Target, cysteine dioxygenase from Gammaproteobacteria: MAINALEQCIAELCEYWSGLNSDTIIRCRTALAGLANTSGSEGWLVELHKKREATSELYRDPERGFILLAHVEPQGLYRNPHNHGKGWVFYALQHGQVEMSTYGQVRVEGGGEQLVSRGSYTMHPGDCSAFLPGDIHDTRCISDYSLMFRLTSCDFSEEKRQGRLQQFESC

Starting minibinder: MTTEERIKAAFDRLMAAKTEKTFERRKLAIYKLLRDGLNTGQITPQEYQAYDAEVEESATLWKKMMAQ

Predicted complex (target, then binder):
């Protein structure tokens, strides 16, 4: 019996998830890259492309804590630099092109903090990036639209409510 | 060379930078090594975060050295 790519990915994530460690990172990145390489023929994926909802929750695991989401973003949508509180996250691009920049914080003379670049790159379909607790990054959709899978280690809405999630002005 | 040795060498090159432009370019190269090491399991998330903190310390030290 064949299972679809989403079901296969969820099964692998459940098997591999053991917290913030190298084994989990490597194996979950591989599973998500496989999901991002799924052709457009599967019905669940066809529906995501058809509906283009900004956020769709695909799976939530209350025991392990991870959440798998899909995001559809229109051309030019920019998400300002931000972190994920105590959470960590994987981004896997299924469709389009998204520019990713990462940043550090430095303290400037005269007070305040400023973001400095740690690099930029363009994500293409099949690419998967991981961001650790405290990592700061932004995104910009540079294609006509993008479909991005996001695997979060916890509920980022809760991180925001607890005051741990930070957003920054654009650089 | 091991990944640890590559990273240590990259920090040495960073501190040897003579201009801020070179320093920033070499810093970006370190982050590429760190991301690649993390993604391939050659460094742990804890090691990645420790190296990240070391880049901040290196930047502070480099600026003091250049102020001479």
């Amino acid at each position: 019996m064949a299972i679809n790519a989403l079901e296969q990915c969820i099964a692998e994530l459940c098997e591999y998830w053991s917290g913030l460690n190298s084994d989990t990172i490597i194996r979950c990145r591989t599973a998500l890259a496989g999901l991002a390489n799924t052709s457009g023929s599967e019905g669940w994926l066809v529906e995501l492309h058809k509906k283009r909802e900004a956020t769709s929750e695909l799976y939530r695991d209350p025991e392990r804590g991870f959440i798998l989401l899909a995001h559809v973003e229109p051309q030019g949508l920019y998400r300002n630099p931000h972190n994920h509180g105590k959470g960590w996250v994987f981004y896997a691009l299924q469709h389009g092109q998204v520019e990713m920049s990462t940043y550090g914080q430095v303290r400037v003379e005269g007070g305040g903090e400023q973001l400095v670049s740690r690099g930029s790159y363009t994500m293409h379909p099949g690419d998967c990036s991981a961001f650790l607790p405290g990592d700061i990054h932004d995104t910009r959709c540079i294609s006509d639209y993008s479909l991005m899978f996001r695997l979060t280690s916890c509920d980022f809405s809760e991180e925001k409510r607890q005051g741990r999630l930070q957003q920054f002005e654009s650089c | 060379m091991t990944t640890e040795e590559r990273i240590k060498a990259a920090f040495d090159r960073l501190m040897a930078a003579k201009t801020e432009k070179t320093f920033e370019r070499r810093k970006l190269a370190i982050y590429k090594l760190l991301r690649d090491g993390l993604n391939t399991g050659q460094i742990t998330p804890q090691e990645y975060q420790a190296y990240d903190a070391e880049v901040e310390e290196s930047a502070t030290l480099w600026k003091k050295m250049m102020a001479q």

All structures and binding effects described here are computed rather than measured.

Do the binder edits Y31→E and L38→S, made together, weaken predicted binding?

Result: Yes, severely. In the starting design, both residues sit on helix 2, where Y31 lies against the target's R118 and hydrogen bonds to it, and L38 covers the target's I25 and L132. The mutant cannot be placed reliably on the target. Losing two large contact surfaces is a plausible cause, though their effects cannot be separated. The starting design remains the template, the best design so far and the basis for each new mutant.

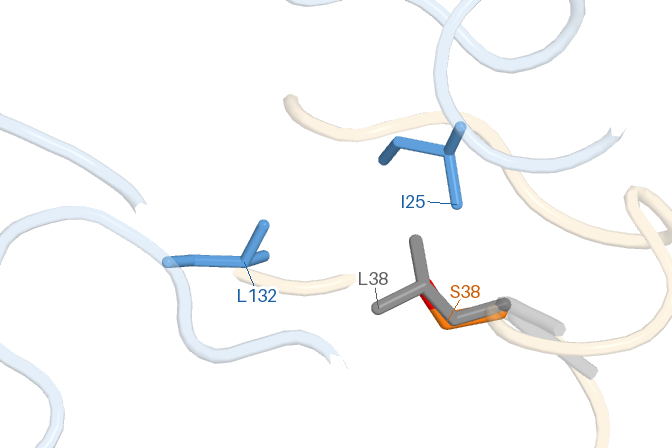
L38→S overlaid on the template's pose, with the old side chain in gray, the new one in orange, and target residues I25 and L132 in blue. Throughout, dashed lines are the polar contacts of just the one model drawn; the text counts only contacts that most of the models share.

Is the pair Y48→F and D52→E predicted to hurt or help binding?

Result: It hurts badly. On the template's helix 3, Y48 rests against the target's L132, while D52 forms a salt bridge with the target's R118 close to the like-charged D135. Removing a hydroxyl and lengthening an acid seem mild edits, but the mutant has no dependable bound structure to show which one matters.

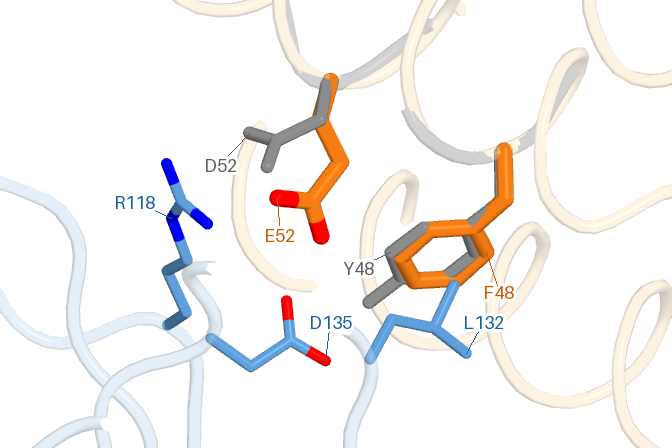
Y48→F and D52→E overlaid on the template's pose, with target residues R118, L132 and D135.

Is the L28→T mutant a stronger or weaker predicted binder than the template?

Result: Neither; it is about on par. L28, on helix 2, leans on the target's R118, and the shorter threonine meets the neighboring G119 instead. One contact seems to stand in for the other. The template keeps leucine.

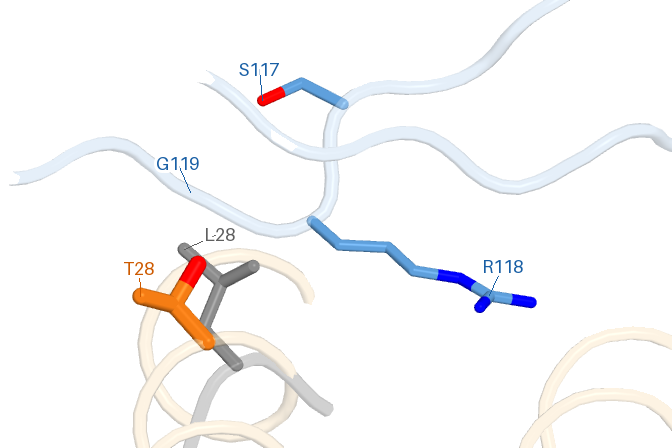
L28→T beside target residues S117, R118 and G119.

Do I43→F and P45→W together strengthen modelled binding?

Result: No, it gets much weaker. The binder's loop residue I43 only grazes the target's S22, but P45, on helix 3, nestles among the target's L20, N21, I25 and L132. The mutant's placement is uncertain. Tryptophan may be too bulky for this niche, although the phenylalanine could also contribute.

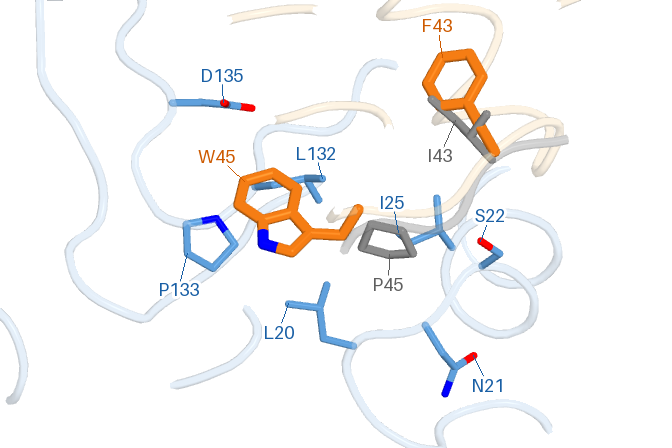
I43→F and P45→W, with target residues including L20, N21, S22, I25 and L132.

In which direction does P45→S shift predicted affinity?

Result: Downward; affinity likely drops. Proline's ring offers a nonpolar surface to the target patch around L20, I25 and L132. A small, polar serine probably covers that patch poorly, though its contacts cannot be modelled with confidence.

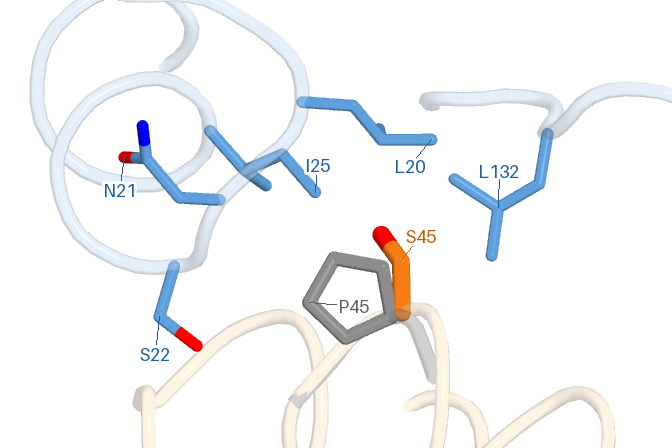
P45→S overlaid on the template's pose, with target residues L20, N21, S22, I25 and L132.

Does I43→M strengthen the binder's predicted hold on the target?

Result: No, it stays roughly where it was. Where isoleucine brushes the target's S22, methionine makes a backbone hydrogen bond to it, and the binder's D52 no longer sits close to the target's D135. Neither shift brings a clear benefit, so the template keeps I43.

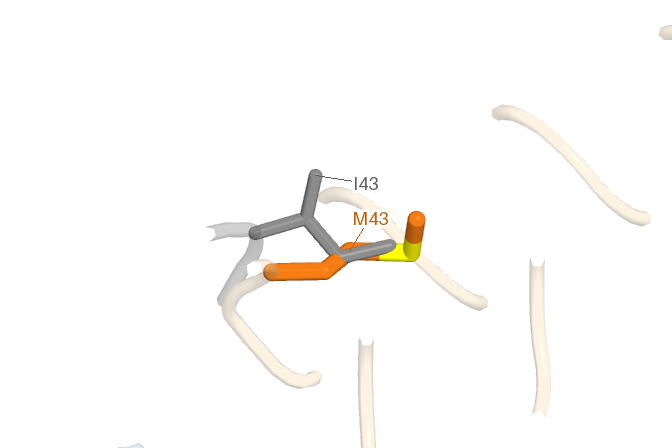
I43→M, with no target residue close enough to be drawn.

Does K27→E weaken computed binding?

Result: No, binding looks unaffected. K27, on helix 2, skims the target's V116 and S117, and glutamate makes no lasting contact. The position seems too peripheral for a charge reversal to matter. The edit is not carried forward.

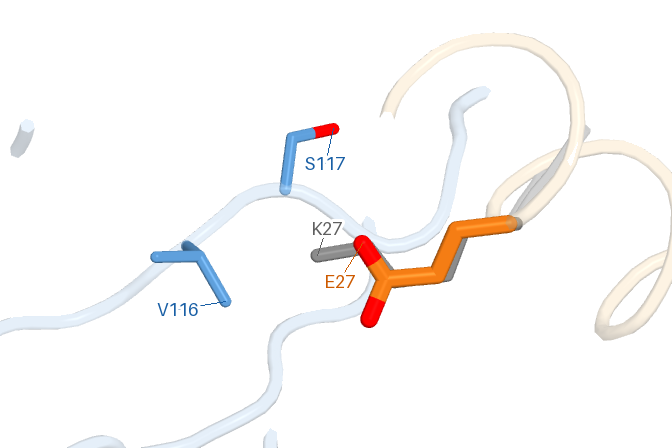
K27→E beside target residues V116 and S117.

Is combining L28→M with Y31→R expected to hurt or help binding?

Result: It hurts. Both template residues press against the target's R118, with Y31 adding a hydrogen bond, whereas the mutant finds no convincing bound position. An arginine at 31 might repel R118. Since position 28 tolerates threonine, suspicion falls more on Y31→R, but neither edit is tested alone.

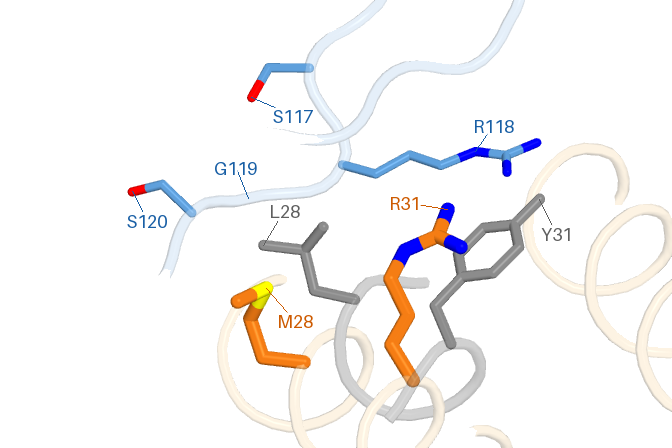
L28→M and Y31→R, with target residues S117, R118, G119 and S120.

Is the P45→I mutant predicted to bind more strongly or more weakly than the template?

Result: Neither; the two are about level. Isoleucine keeps proline's contacts with the target's L20, N21, I25 and L132 and adds a backbone hydrogen bond to S22. Elsewhere, the binder's L38 loses touch with the target's I25, and its D52 moves clear of the target's D135. Compared with serine, this suggests that a modest nonpolar side chain suits the patch. The template retains proline.

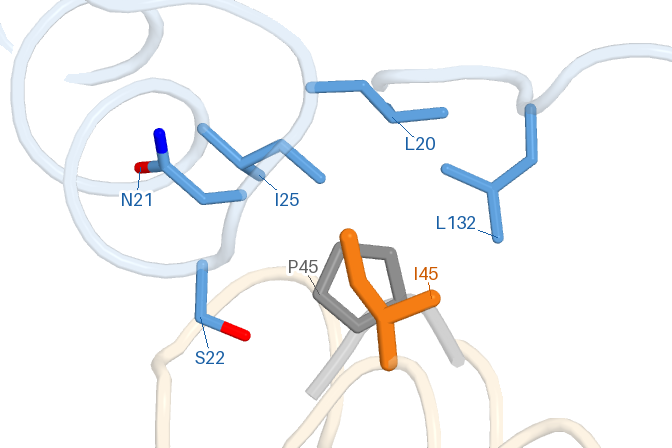
P45→I among target residues L20, N21, S22, I25 and L132.

Does P45→D strengthen predicted binding to the target?

Result: No, it becomes far weaker. Proline's snug fit against the target's L20, I25 and L132 gives way to an unreliable model of the complex. Burying a charge against nonpolar side chains is costly, which may be why aspartate fares even worse than serine.

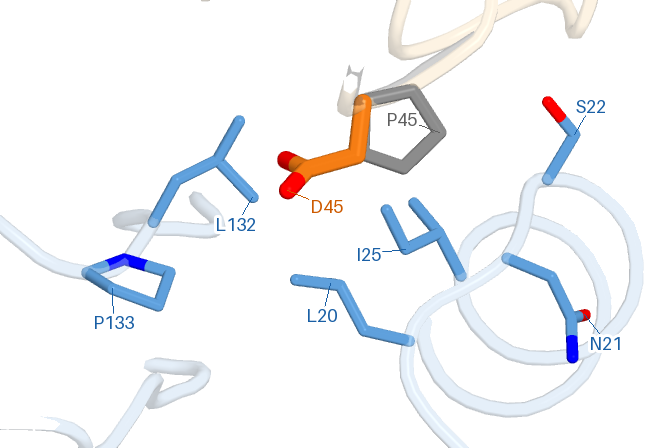
P45→D overlaid on the template's pose, with target residues including L20, N21, I25 and L132.

Which way do N39→D and D52→E together move predicted affinity?

Result: Sharply downward. In the template, N39 on helix 2 touches and hydrogen bonds to the target's R29, and D52 pairs with the target's R118. Acids might seem natural partners for both arginines, yet no trustworthy complex emerges. D52→E has now appeared in two poor mutants, which makes it suspect without isolating its effect.

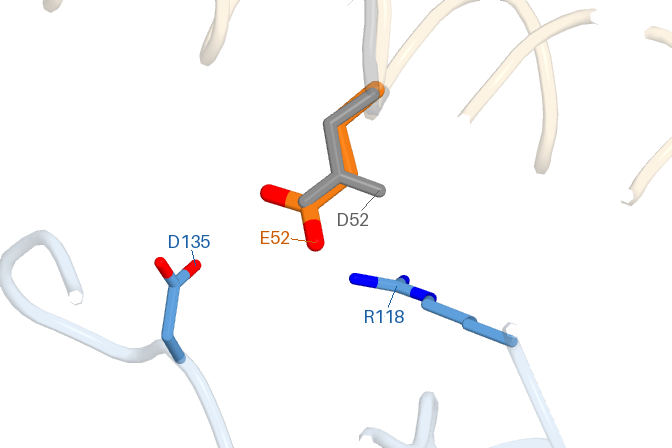
D52→E overlaid on the template's pose, with target residues R118 and D135.

Do L28→Q and N39→W tighten the binder's modelled grip on the target?

Result: No, the grip weakens. The edits replace the leucine next to the target's R118 and the asparagine bonded to the target's R29, and the new contacts are uncertain. Tryptophan may fit awkwardly, or glutamine may be a poor substitute for leucine; this pair cannot tell the two apart.

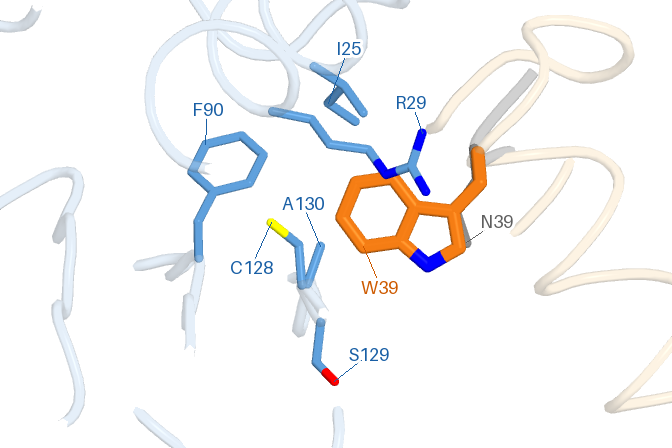
N39→W, with target residues including R29, C128, S129 and A130.

Does K32→A weaken predicted binding?

Result: No, it appears unchanged. Neither lysine nor alanine at this helix 2 position stays in contact with the target, so the long, charged side chain seems dispensable. The template stays as it is.

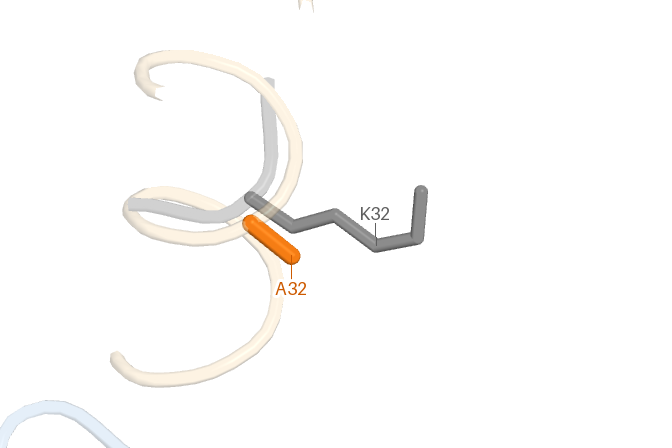
K32→A, with no target residue near enough to appear.

Does N39→Y hurt or help computed binding?

Result: It helps greatly. Tyrosine gives up asparagine's hydrogen bond to the target's R29 but still lies against that residue. It also reaches a target strand, contacting S129 and hydrogen bonding to the backbone of A130. A flat ring with a polar tip seems well matched to this site, apparently outweighing a lost contact between the binder's P45 and the target's L132. This mutant becomes the template.

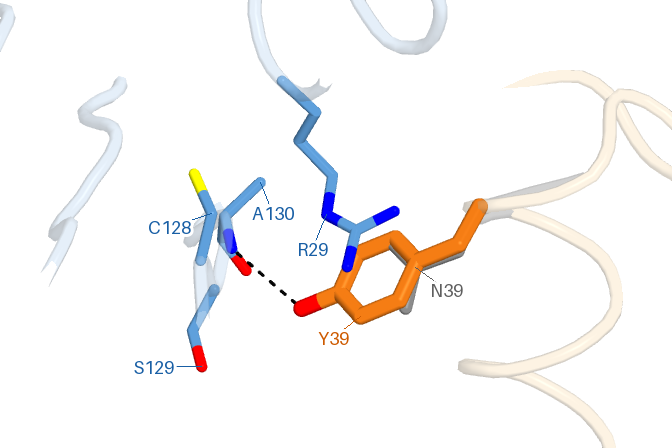
N39→Y beside target residues R29, C128, S129 and A130.

Is a mutant with L38→W and T44→H a stronger or weaker predicted binder than the new template?

Result: Much weaker. The binder's L38 fits against the target's I25 and L132, while its loop residue T44 only just reaches the target's S22. The mutant cannot be positioned with confidence. Tryptophan could overcrowd the space that leucine fills, though a cost from histidine cannot be excluded.

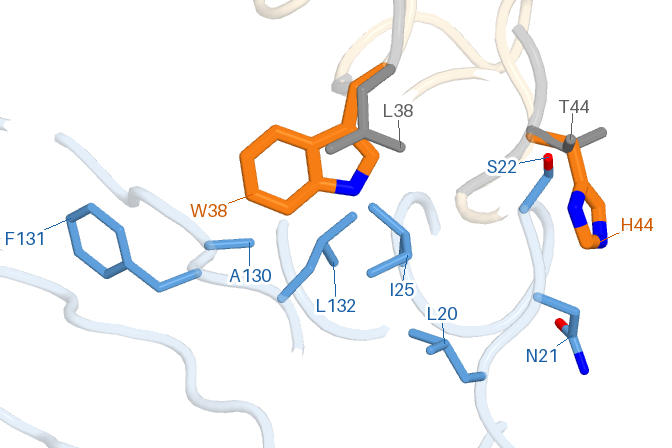
L38→W and T44→H overlaid on the template's pose, with target residues including S22, I25 and L132.

Does F23→A strengthen predicted binding?

Result: Yes, it does. Neither phenylalanine nor alanine at this helix 2 position makes a persistent contact with the target, so the contacts do not explain the gain. A23 joins Y39 in the template.

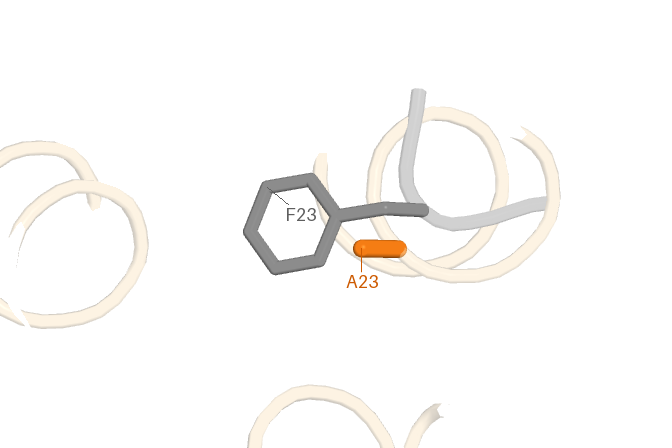
F23→A, with no target residue within drawing range.

In which direction is Y48→K expected to shift affinity?

Result: Downward; affinity likely drops steeply. The ring of the binder's Y48 covers the target's L132, and with lysine there is no well-defined complex. A flexible, charged side chain is probably a poor partner for that leucine. The template keeps Y48.

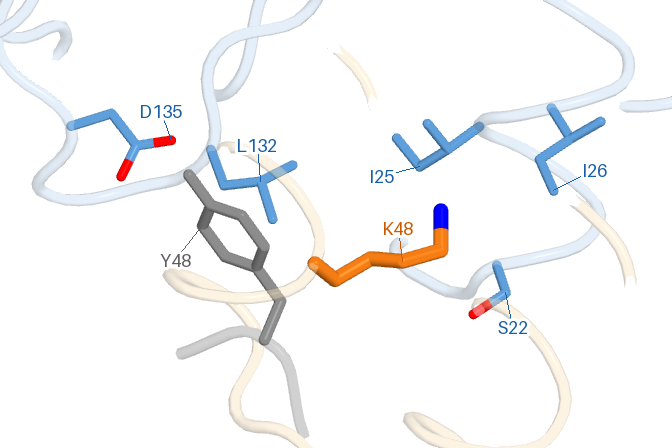
Y48→K, with target residues S22, I25, I26, L132 and D135.

Do D52→Q and E56→D strengthen the binder's predicted hold on the target?

Result: Yes, the hold gets stronger. Both positions lie on helix 3. D52 forms a salt bridge with the target's R118 but sits near its negative D135, whereas neutral Q52 hydrogen bonds to both and lies along R118. D56 preserves the salt bridge that E56 makes to R118. The binder's Q49 also gains contact with the target's L132, while its Y31 and Q46 lose hydrogen bonds to the target's R118 and L20 backbone, respectively. Relief of charge repulsion is a plausible explanation, and fits the poor showing of mutants carrying E52, but neither edit can be credited alone. Both are kept.

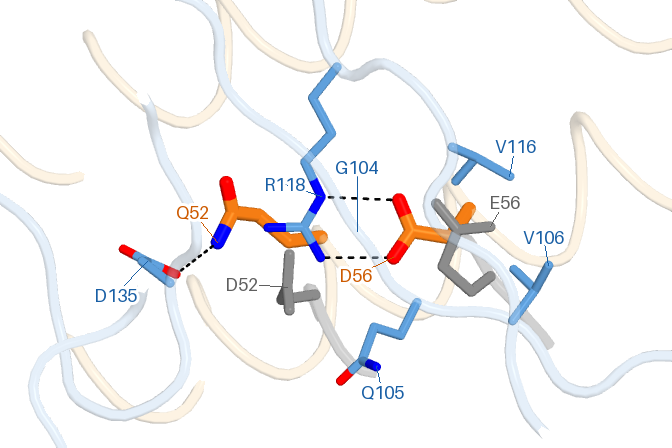
D52→Q and E56→D, with target residues including V106, V116, R118 and D135.

The best design overall carries F23→A, N39→Y, D52→Q and E56→D. It is predicted to bind far better than the starting design, and its interface is modelled with confidence.

Final sequence: MTTEERIKAAFDRLMAAKTEKTAERRKLAIYKLLRDGLYTGQITPQEYQAYQAEVDESATLWKKMMAQ

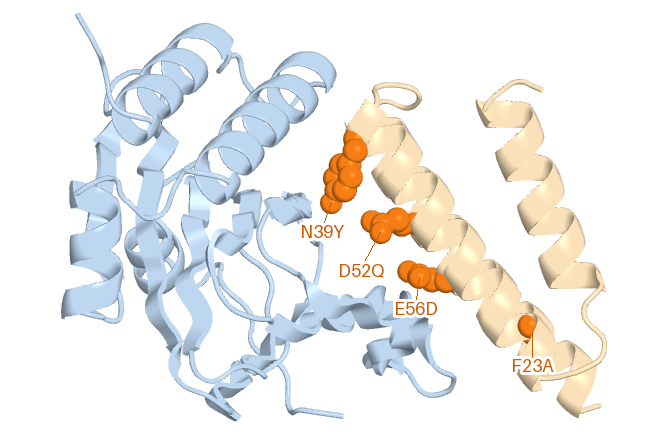
The whole final complex, with the target in pale blue, the binder in pale orange and the side chains that differ from the start as orange spheres.

What does this target want from a binder?

The predictions favor nonpolar cover for the target's L20, I25 and L132, supplied by leucine at binder position 38, proline or isoleucine at 45, and tyrosine at 48. They strongly favor tyrosine at 39, which spans from the target's R29 to the backbone of A130. Around the target's R118, the preferred arrangement combines the binder's Y31 ring, an acid at 56 and a neutral glutamine at 52 that also bonds to the target's D135. Nearby, the binder's Q49 hydrogen bonds to the target backbone at P133. Alanine is favored at binder position 23 for reasons that remain unclear, and positions 27, 28, 32 and 43 each tolerate the single edit tried.

The clearest things to avoid are serine or aspartate at binder position 45 and lysine at 48. With less certainty, because they appear only in paired edits, the predictions also disfavor a charge at 31, serine at 38, aspartate at 39, glutamate at 52, and tryptophan at 38, 39 or 45.